Redesigning a minibinder for an alpha/beta hydrolase

The target is an alpha/beta hydrolase from Actinomycetota.

Target sequence: MNAHRDRGPRLAQRALWWIADYLYAGWRQVRAFFSRADPRDFAEGDGSRAPVLIIPGVYEPWRFMLPLIRDLHGRGHPVHVVDPLRDNRVPVAAGARLVDEYLAARGLDGVVIVAHSKGGLIGKHVMSFGDSAPRVRAMVAISTPFGGSRYARFLLGSTLRSFSPRDATLSLLARSLDVNARIVSVFPRFDPHIPEGSELAGARNVRVETGGHFRVLAHPRAIAEVRRAASLARAGDEAAAGPGLDPGRDPGRDPHP

Starting binder sequence: DDFFYFFANLNLDDDGYLYYTGPDNRKYYISKSDLSPEVLRIILDAFREVLGEDEFDDFLRRF

Computed backbone of the complex, before any changes:
Amino acid sequence: MNAHRDRGPRLAQRALWWIADYLYAGWRQVRAFFSRADPRDFAEGDGSRAPVLIIPGVYEPWRFMLPLIRDLHGRGHPVHVVDPLRDNRVPVAAGARLVDEYLAARGLDGVVIVAHSKGGLIGKHVMSFGDSAPRVRAMVAISTPFGGSRYARFLLGSTLRSFSPRDATLSLLARSLDVNARIVSVFPRFDPHIPEGSELAGARNVRVETGGHFRVLAHPRAIAEVRRAASLARAGDEAAAGPGLDPGRDPGRDPHP
Amino acid sequence: DDFFYFFANLNLDDDGYLYYTGPDNRKYYISKSDLSPEVLRIILDAFREVLGEDEFDDFLRRF
């Protein structure tokens, strides 16, 4: 066993992961700040594709995810954003209410949620407890701290403390297992923000060969998983509109994909 | 945005060799001579900040 032989390359590898990740995040923040993109630019698709709803992470305006939004919209998907989320500083439950209300107000069905980081917690909250849960077919969650992050204990402010592993909302979400079968959890080999990782029991878990919390959004494998999930939920093919609902089940809580 | 996609998908493997992951999800290995001087400077300056002097010198010898 040659553990010490690996130290030099591992340190440089992690340094590159951090540098490239924060360069990506910084660039996206600047582009989002100056962007004039309008949610209405993406709300209409070609009529044959499932609607996608984007939920960004903490401190991320929806324009942070514009490259992915443009990719999905260019492939014919209606792509929806929840503008009132702003840069997503609200508690998870409050963010889930905003998403839930958006889905209902727009009458969206067969929705695929594509979420980053905290956005995946919000998406799972909607799928588990929201009145609009039956409107959501599936979610792709990218770099989501389903088990929290140990670093939250050293942070001030309520926004980042909500990622504590002992947080009540995270504990409630952890007990909601039925929806996990409809989640694709995509995460990098190394996420410096989530040492606990993003693996979710019962979900489709996809570990991507890269490092970083943010730049995984641009990784070809992550993009392929998003495209795959969105394509499987085509507007005409969506089982959520079909006869598969069991009258004895809670149709708003746990539709089986 | 092409160079930005390049930076987003630039990595070192476990042996310290530089590669990027193309849209086909394949690894394409790169030598430092393949990088523009501007890109190389940004990478090296950031590595010096993160690694510290001894680790940076060791990286340079392999890079």

All structures and binding effects here come from computation, not measurement.

Q: What does Phe4Trp + Phe7Ile + Phe47Leu do to the starting binder?

A: Predicted binding is improved, and this becomes the working design. In the first helix, Trp4 covers target Leu23 and Trp27, as phenylalanine did. Ile7 keeps target Leu23, adding Ala20 and a backbone hydrogen bond to Arg215. In the second helix, Leu47 retains target Leu16 and Ile19 and gains Ala15. The new shapes may suit this hydrophobic surface better, though no single change can be credited.

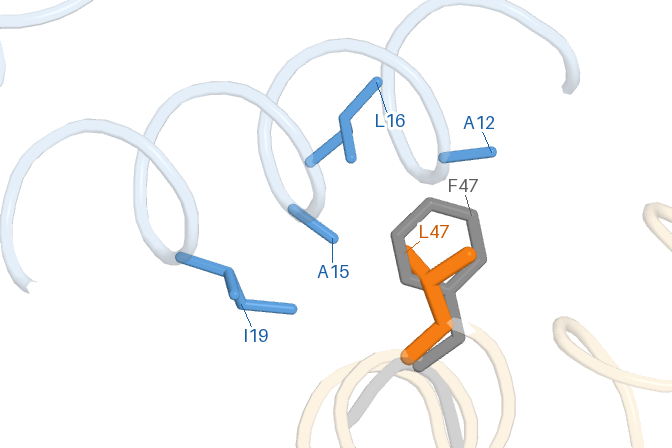
Phe47Leu, with the old side chain gray, the new one orange, and target Ala12, Ala15, Leu16 and Ile19 blue. Throughout, dashed lines are the polar contacts of just the one model drawn; the text counts only contacts that most of the models share.

Q: How does Leu18Pro + Ile30Val + Arg62Lys compare?

A: It is predicted to be neutral and is not kept. Binder position 18 gives up a faint touch on target Leu16, position 62 leaves target Pro9, and position 30 has no lasting contact either way. These contacts appear to contribute little.

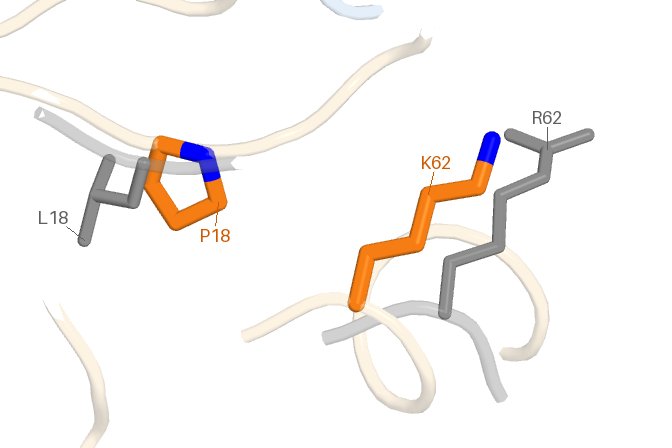
Arg62Lys and Leu18Pro, with no target residue near enough to draw.

Q: What about Ile7Ala + Ala8Pro + Phe59Lys?

A: This is a far poorer predicted binder, with no reliable bound structure. Previously, binder Ile7 and Ala8 lay against target Ala20, Leu23 and Tyr24 and made backbone hydrogen bonds to Arg215, while Phe59 met target Ala12. Trimming a hydrophobic side chain, putting proline in a helix and introducing a charge could each be responsible.

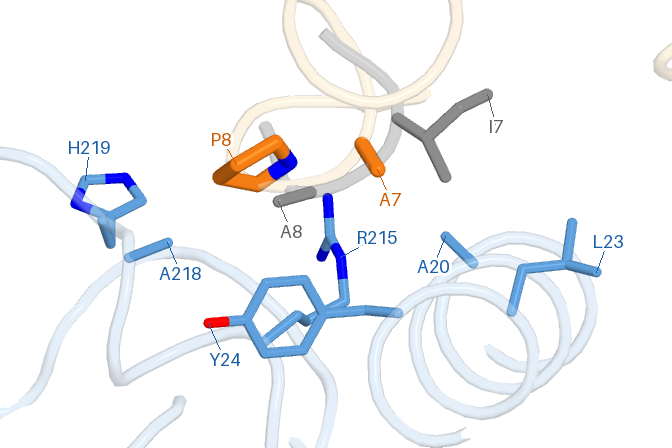
Ala8Pro and Ile7Ala near target Ala20, Leu23, Tyr24 and Arg215.

Q: What does Asn25Met, in the third strand, do alone?

A: Predicted binding is essentially unchanged, so Asn25 stays. Asparagine rests against target Pro220, and the longer methionine also reaches Arg221, without evident benefit.

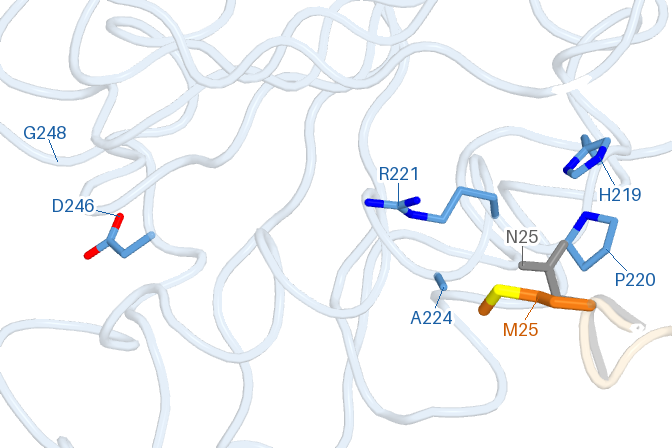
Asn25Met beside target Pro220 and Arg221.

Q: Where does Ile43Met + Ala46Val + Leu51Lys lead?

A: Predicted binding is sharply reduced, and the binder cannot be placed with confidence. In the working design, Ile43 grazes target Leu16, Ala46 meets target Ile19, and Leu51, in a loop, covers target Leu11, Ala12 and Ala15. Lysine probably suits that nonpolar patch poorly, and larger side chains on the second helix may crowd it.

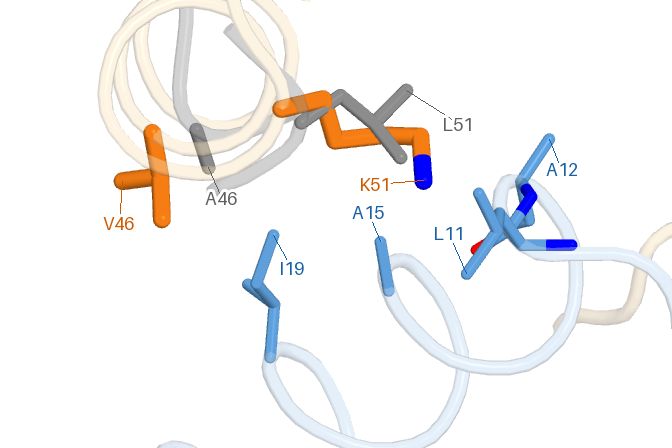
Leu51Lys and Ala46Val with target Leu11, Ala12, Ala15 and Ile19.

Q: And Leu51Tyr by itself?

A: It is predicted to be deleterious, so leucine stays. Tyrosine keeps target Leu11 and Ala12 and adds a hydrogen bond to the Ala12 backbone, but loses Ala15. Binder Glu55 also parts from target Leu11. The site seems to prefer leucine's compact, nonpolar shape.

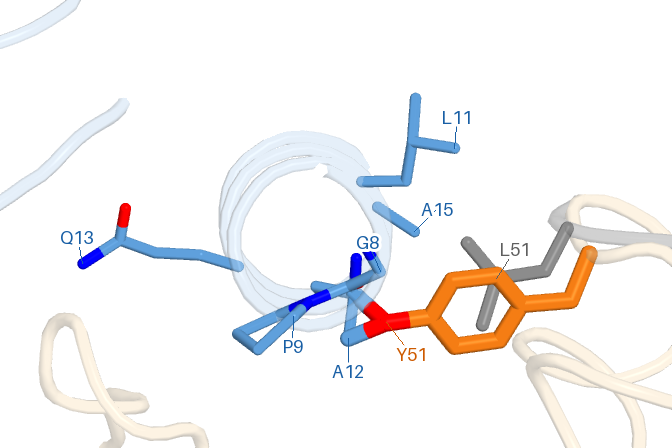
Leu51Tyr with target Leu11, Ala12 and Ala15.

Q: How does Tyr5Leu + Asn25Tyr + Arg26Glu fare?

A: This step is level by the score and is set aside. Tyr25 extends from target Pro220 to Arg221 and Ala224, while binder position 5 loosens against target Ala218 and position 26 loses target Pro251. Gains and losses may cancel.

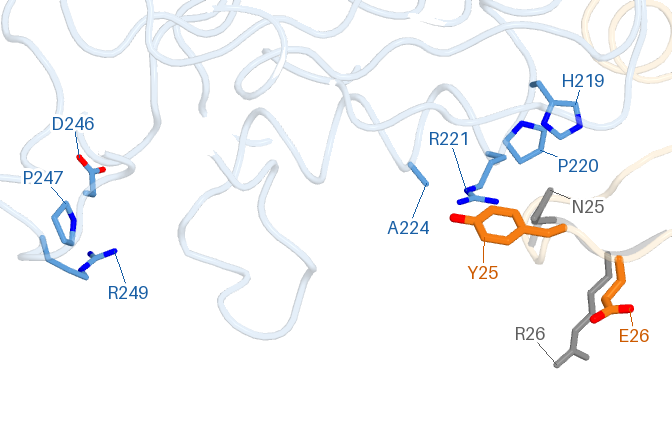
Asn25Tyr and Arg26Glu near target Pro220, Arg221 and Ala224.

Q: What follows from Tyr5Phe + Arg26Ala + Glu55Asp?

A: The variant is far inferior by the score and yields no trustworthy complex. The original side chains met target Ala218, Pro251 and Leu11, respectively. Those contacts do not explain so large a drop, since the preceding step weakened the first and lost the second at no net cost.

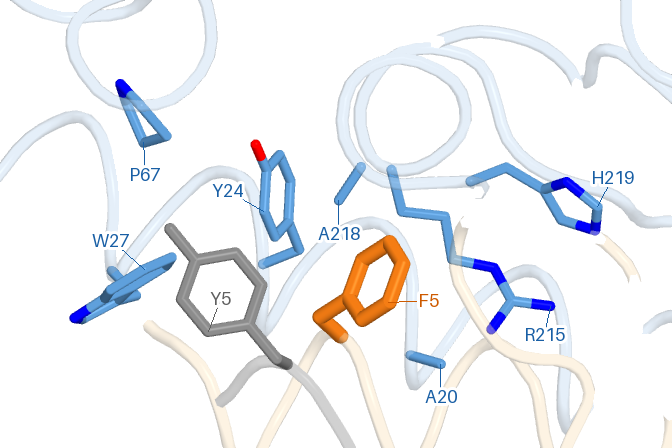
Tyr5Phe, overlaid on the earlier pose, near target Tyr24, Arg215 and Ala218.

Q: What happens with Asp13His + Asn25Leu + Glu55Leu?

A: Predicted binding is reduced. In the first strand, Asp13 hydrogen-bonded to target His256, whereas histidine only brushes Gln13, and neighbouring binder Leu12 loses target Leu16. Leu25 adds target Arg221, and Leu55 keeps target Leu11. The disturbed strand is a plausible cause, though it is not isolated.

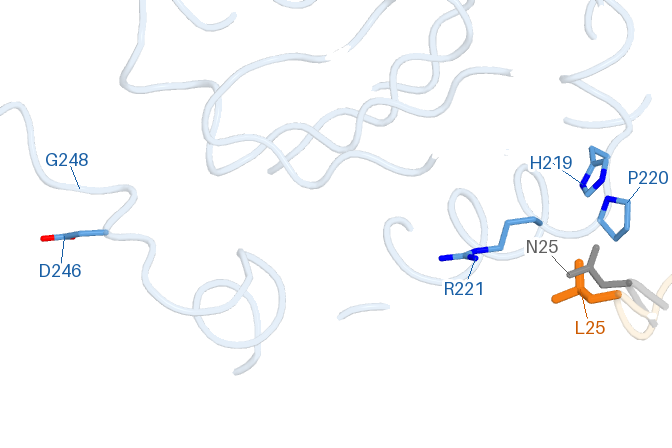
Asn25Leu beside target Pro220 and Arg221.

Q: Does Asp24Ser make a difference?

A: It is predicted to be neutral, and the working design stands. Neither side chain at this loop position holds a steady contact with the target.

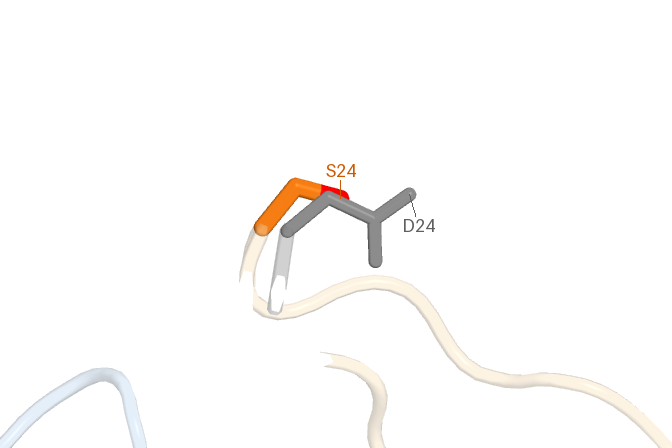
Asp24Ser, with no target residue close enough to show.

Q: What is the effect of Tyr17Glu + Arg26Leu + Leu47Arg?

A: It is predicted to be strongly deleterious, leaving no dependable binding arrangement. Binder Tyr17 had rested on target Pro255 and His256, Arg26 on target Pro251, and Leu47 on target Ala15, Leu16 and Ile19. Burying arginine in that last, hydrophobic patch is probably costly, and losing the tyrosine ring may contribute.

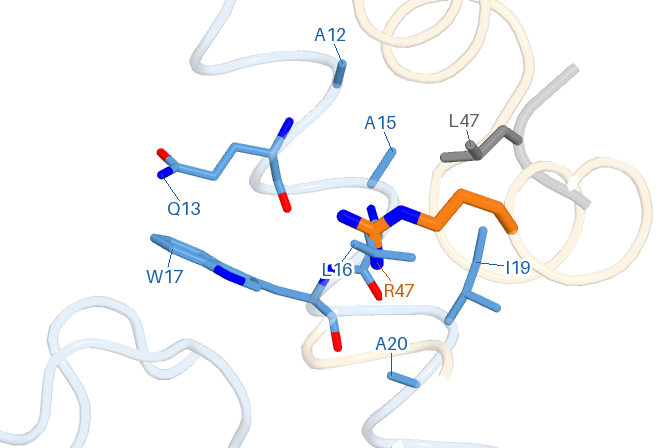
Leu47Arg, overlaid on the earlier pose, with target Ala15, Leu16 and Ile19.

Q: What does Gly52Pro do in the loop after the second helix?

A: It gives a better predicted binder, which becomes the working design. Glycine had no stable contact, but proline sits against target Leu11 and may also stiffen the loop. This apparently outweighs losses elsewhere: binder Asn11, Leu47 and Val50 let go of target Thr210, Ile19 and Ala15, respectively.

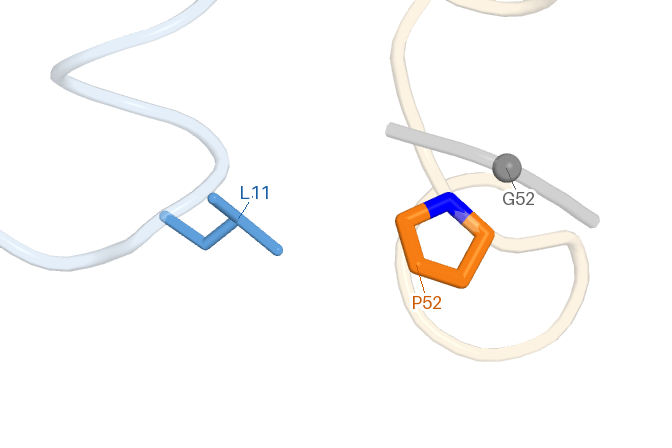
Gly52Pro beside target Leu11.

Q: What if Asn25Met + Ile30Val + Arg62Lys are now combined?

A: The combination is predicted to be beneficial and is carried forward. Met25 adds target Arg221 to Pro220, and Val30 makes no steady contact. Binder Arg62 sat near the like charge of target Arg10, whereas lysine, though also positive, does not linger there, perhaps easing repulsion. All three changes appeared in neutral steps earlier, so their value may depend on the surrounding sequence.

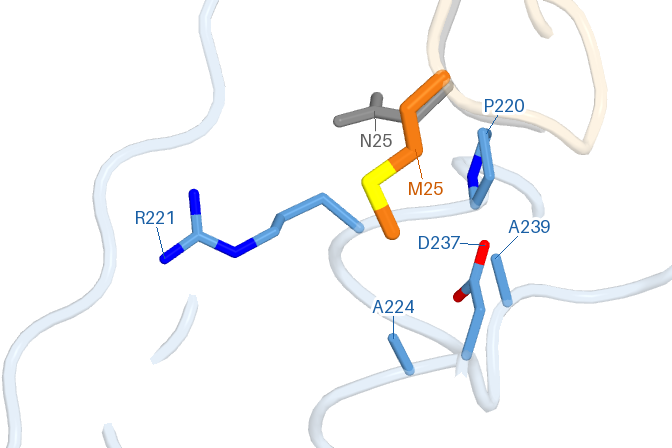
Asn25Met with target Pro220, Arg221 and Ala224.

Q: How does the design respond to Tyr5Thr + Asp14Ile + Asp34Pro?

A: It becomes a poorer predicted binder and shifts on the target, so the changes are dropped. In a binder loop, Asp14 made a salt bridge with target Arg189 and a hydrogen bond to Gln13, neither of which an isoleucine side chain can supply. Position 5 loses light contact with target Ala218 and Pro220, and position 34 stays clear. The missing aspartate is the likeliest explanation.

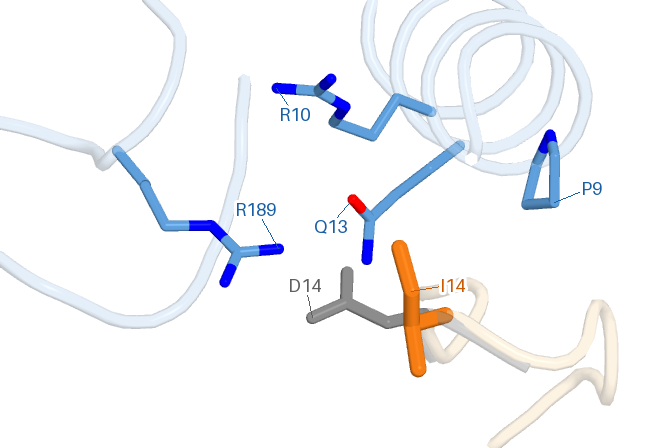
Asp14Ile with target Pro9, Arg10, Gln13 and Arg189.

Q: What comes of Ser31Thr + Ala46Gly + Phe63Leu?

A: It is superior by the score and is kept. Thr31 gains a glancing contact with target Arg253, Gly46 retains only a trace of alanine's contact with target Ile19, and position 63 remains unengaged. Elsewhere, binder Asp14 gains a backbone hydrogen bond to target Arg10 and Leu18 meets target Leu16, while Ile7 loses target Ala20 and Arg215. These contacts do not clearly explain the improvement.

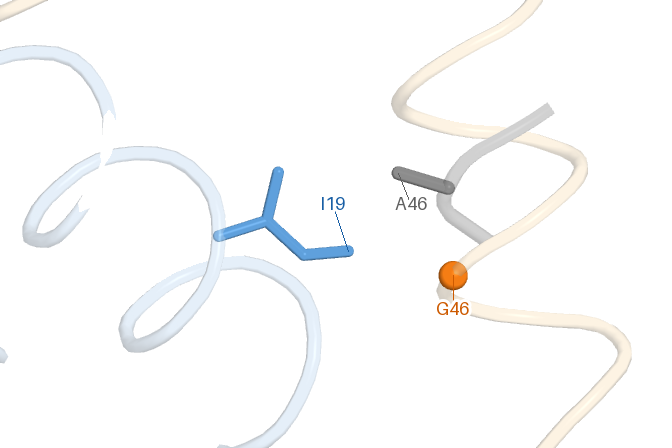
Ala46Gly beside target Ile19.

That working design is the best overall, a far better predicted binder than the start, with a confidently modelled interface. It carries Phe4Trp + Phe7Ile + Asn25Met + Ile30Val + Ser31Thr + Ala46Gly + Phe47Leu + Gly52Pro + Arg62Lys + Phe63Leu.

Final sequence: DDFWYFIANLNLDDDGYLYYTGPDMRKYYVTKSDLSPEVLRIILDGLREVLPEDEFDDFLRKL

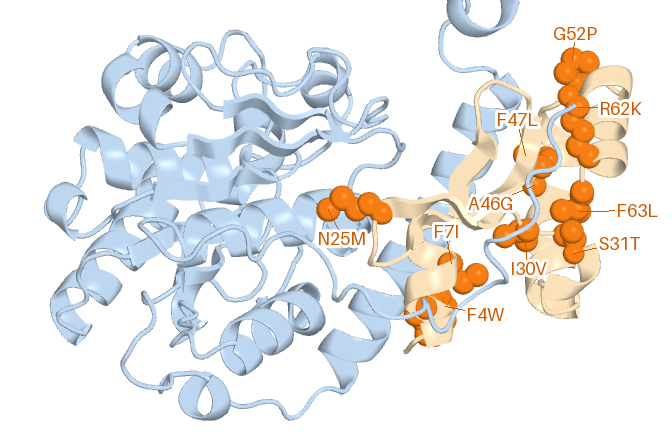
The final complex, with the target pale blue, the binder pale orange and side chains that differ from the start as orange spheres.

The predictions favor a binder that covers the target helix from Leu11 to Trp27 with nonpolar side chains: an aromatic at binder position 4, aliphatic residues at 7, 12 and 47, and leucine at 51, followed by proline. Around these, the modelled interface uses backbone hydrogen bonds from binder Ala8 and Leu10 to target Arg215, and polar side chains: Asn11 for target Trp17 and Thr210, Asp13 for target His256, and Asp14 for target Arg189. Binder tyrosines 17, 20, 28 and 29 meet the target's C-terminal tail, while position 25 seems to accept varied side chains beside target Pro220.

The predictions disfavor tyrosine at binder position 51. With less certainty, because these changes came in groups, they also argue against positive charges at 47, 51 or 59, alanine at 7 with proline at 8, and replacing the aspartates at 13 and 14.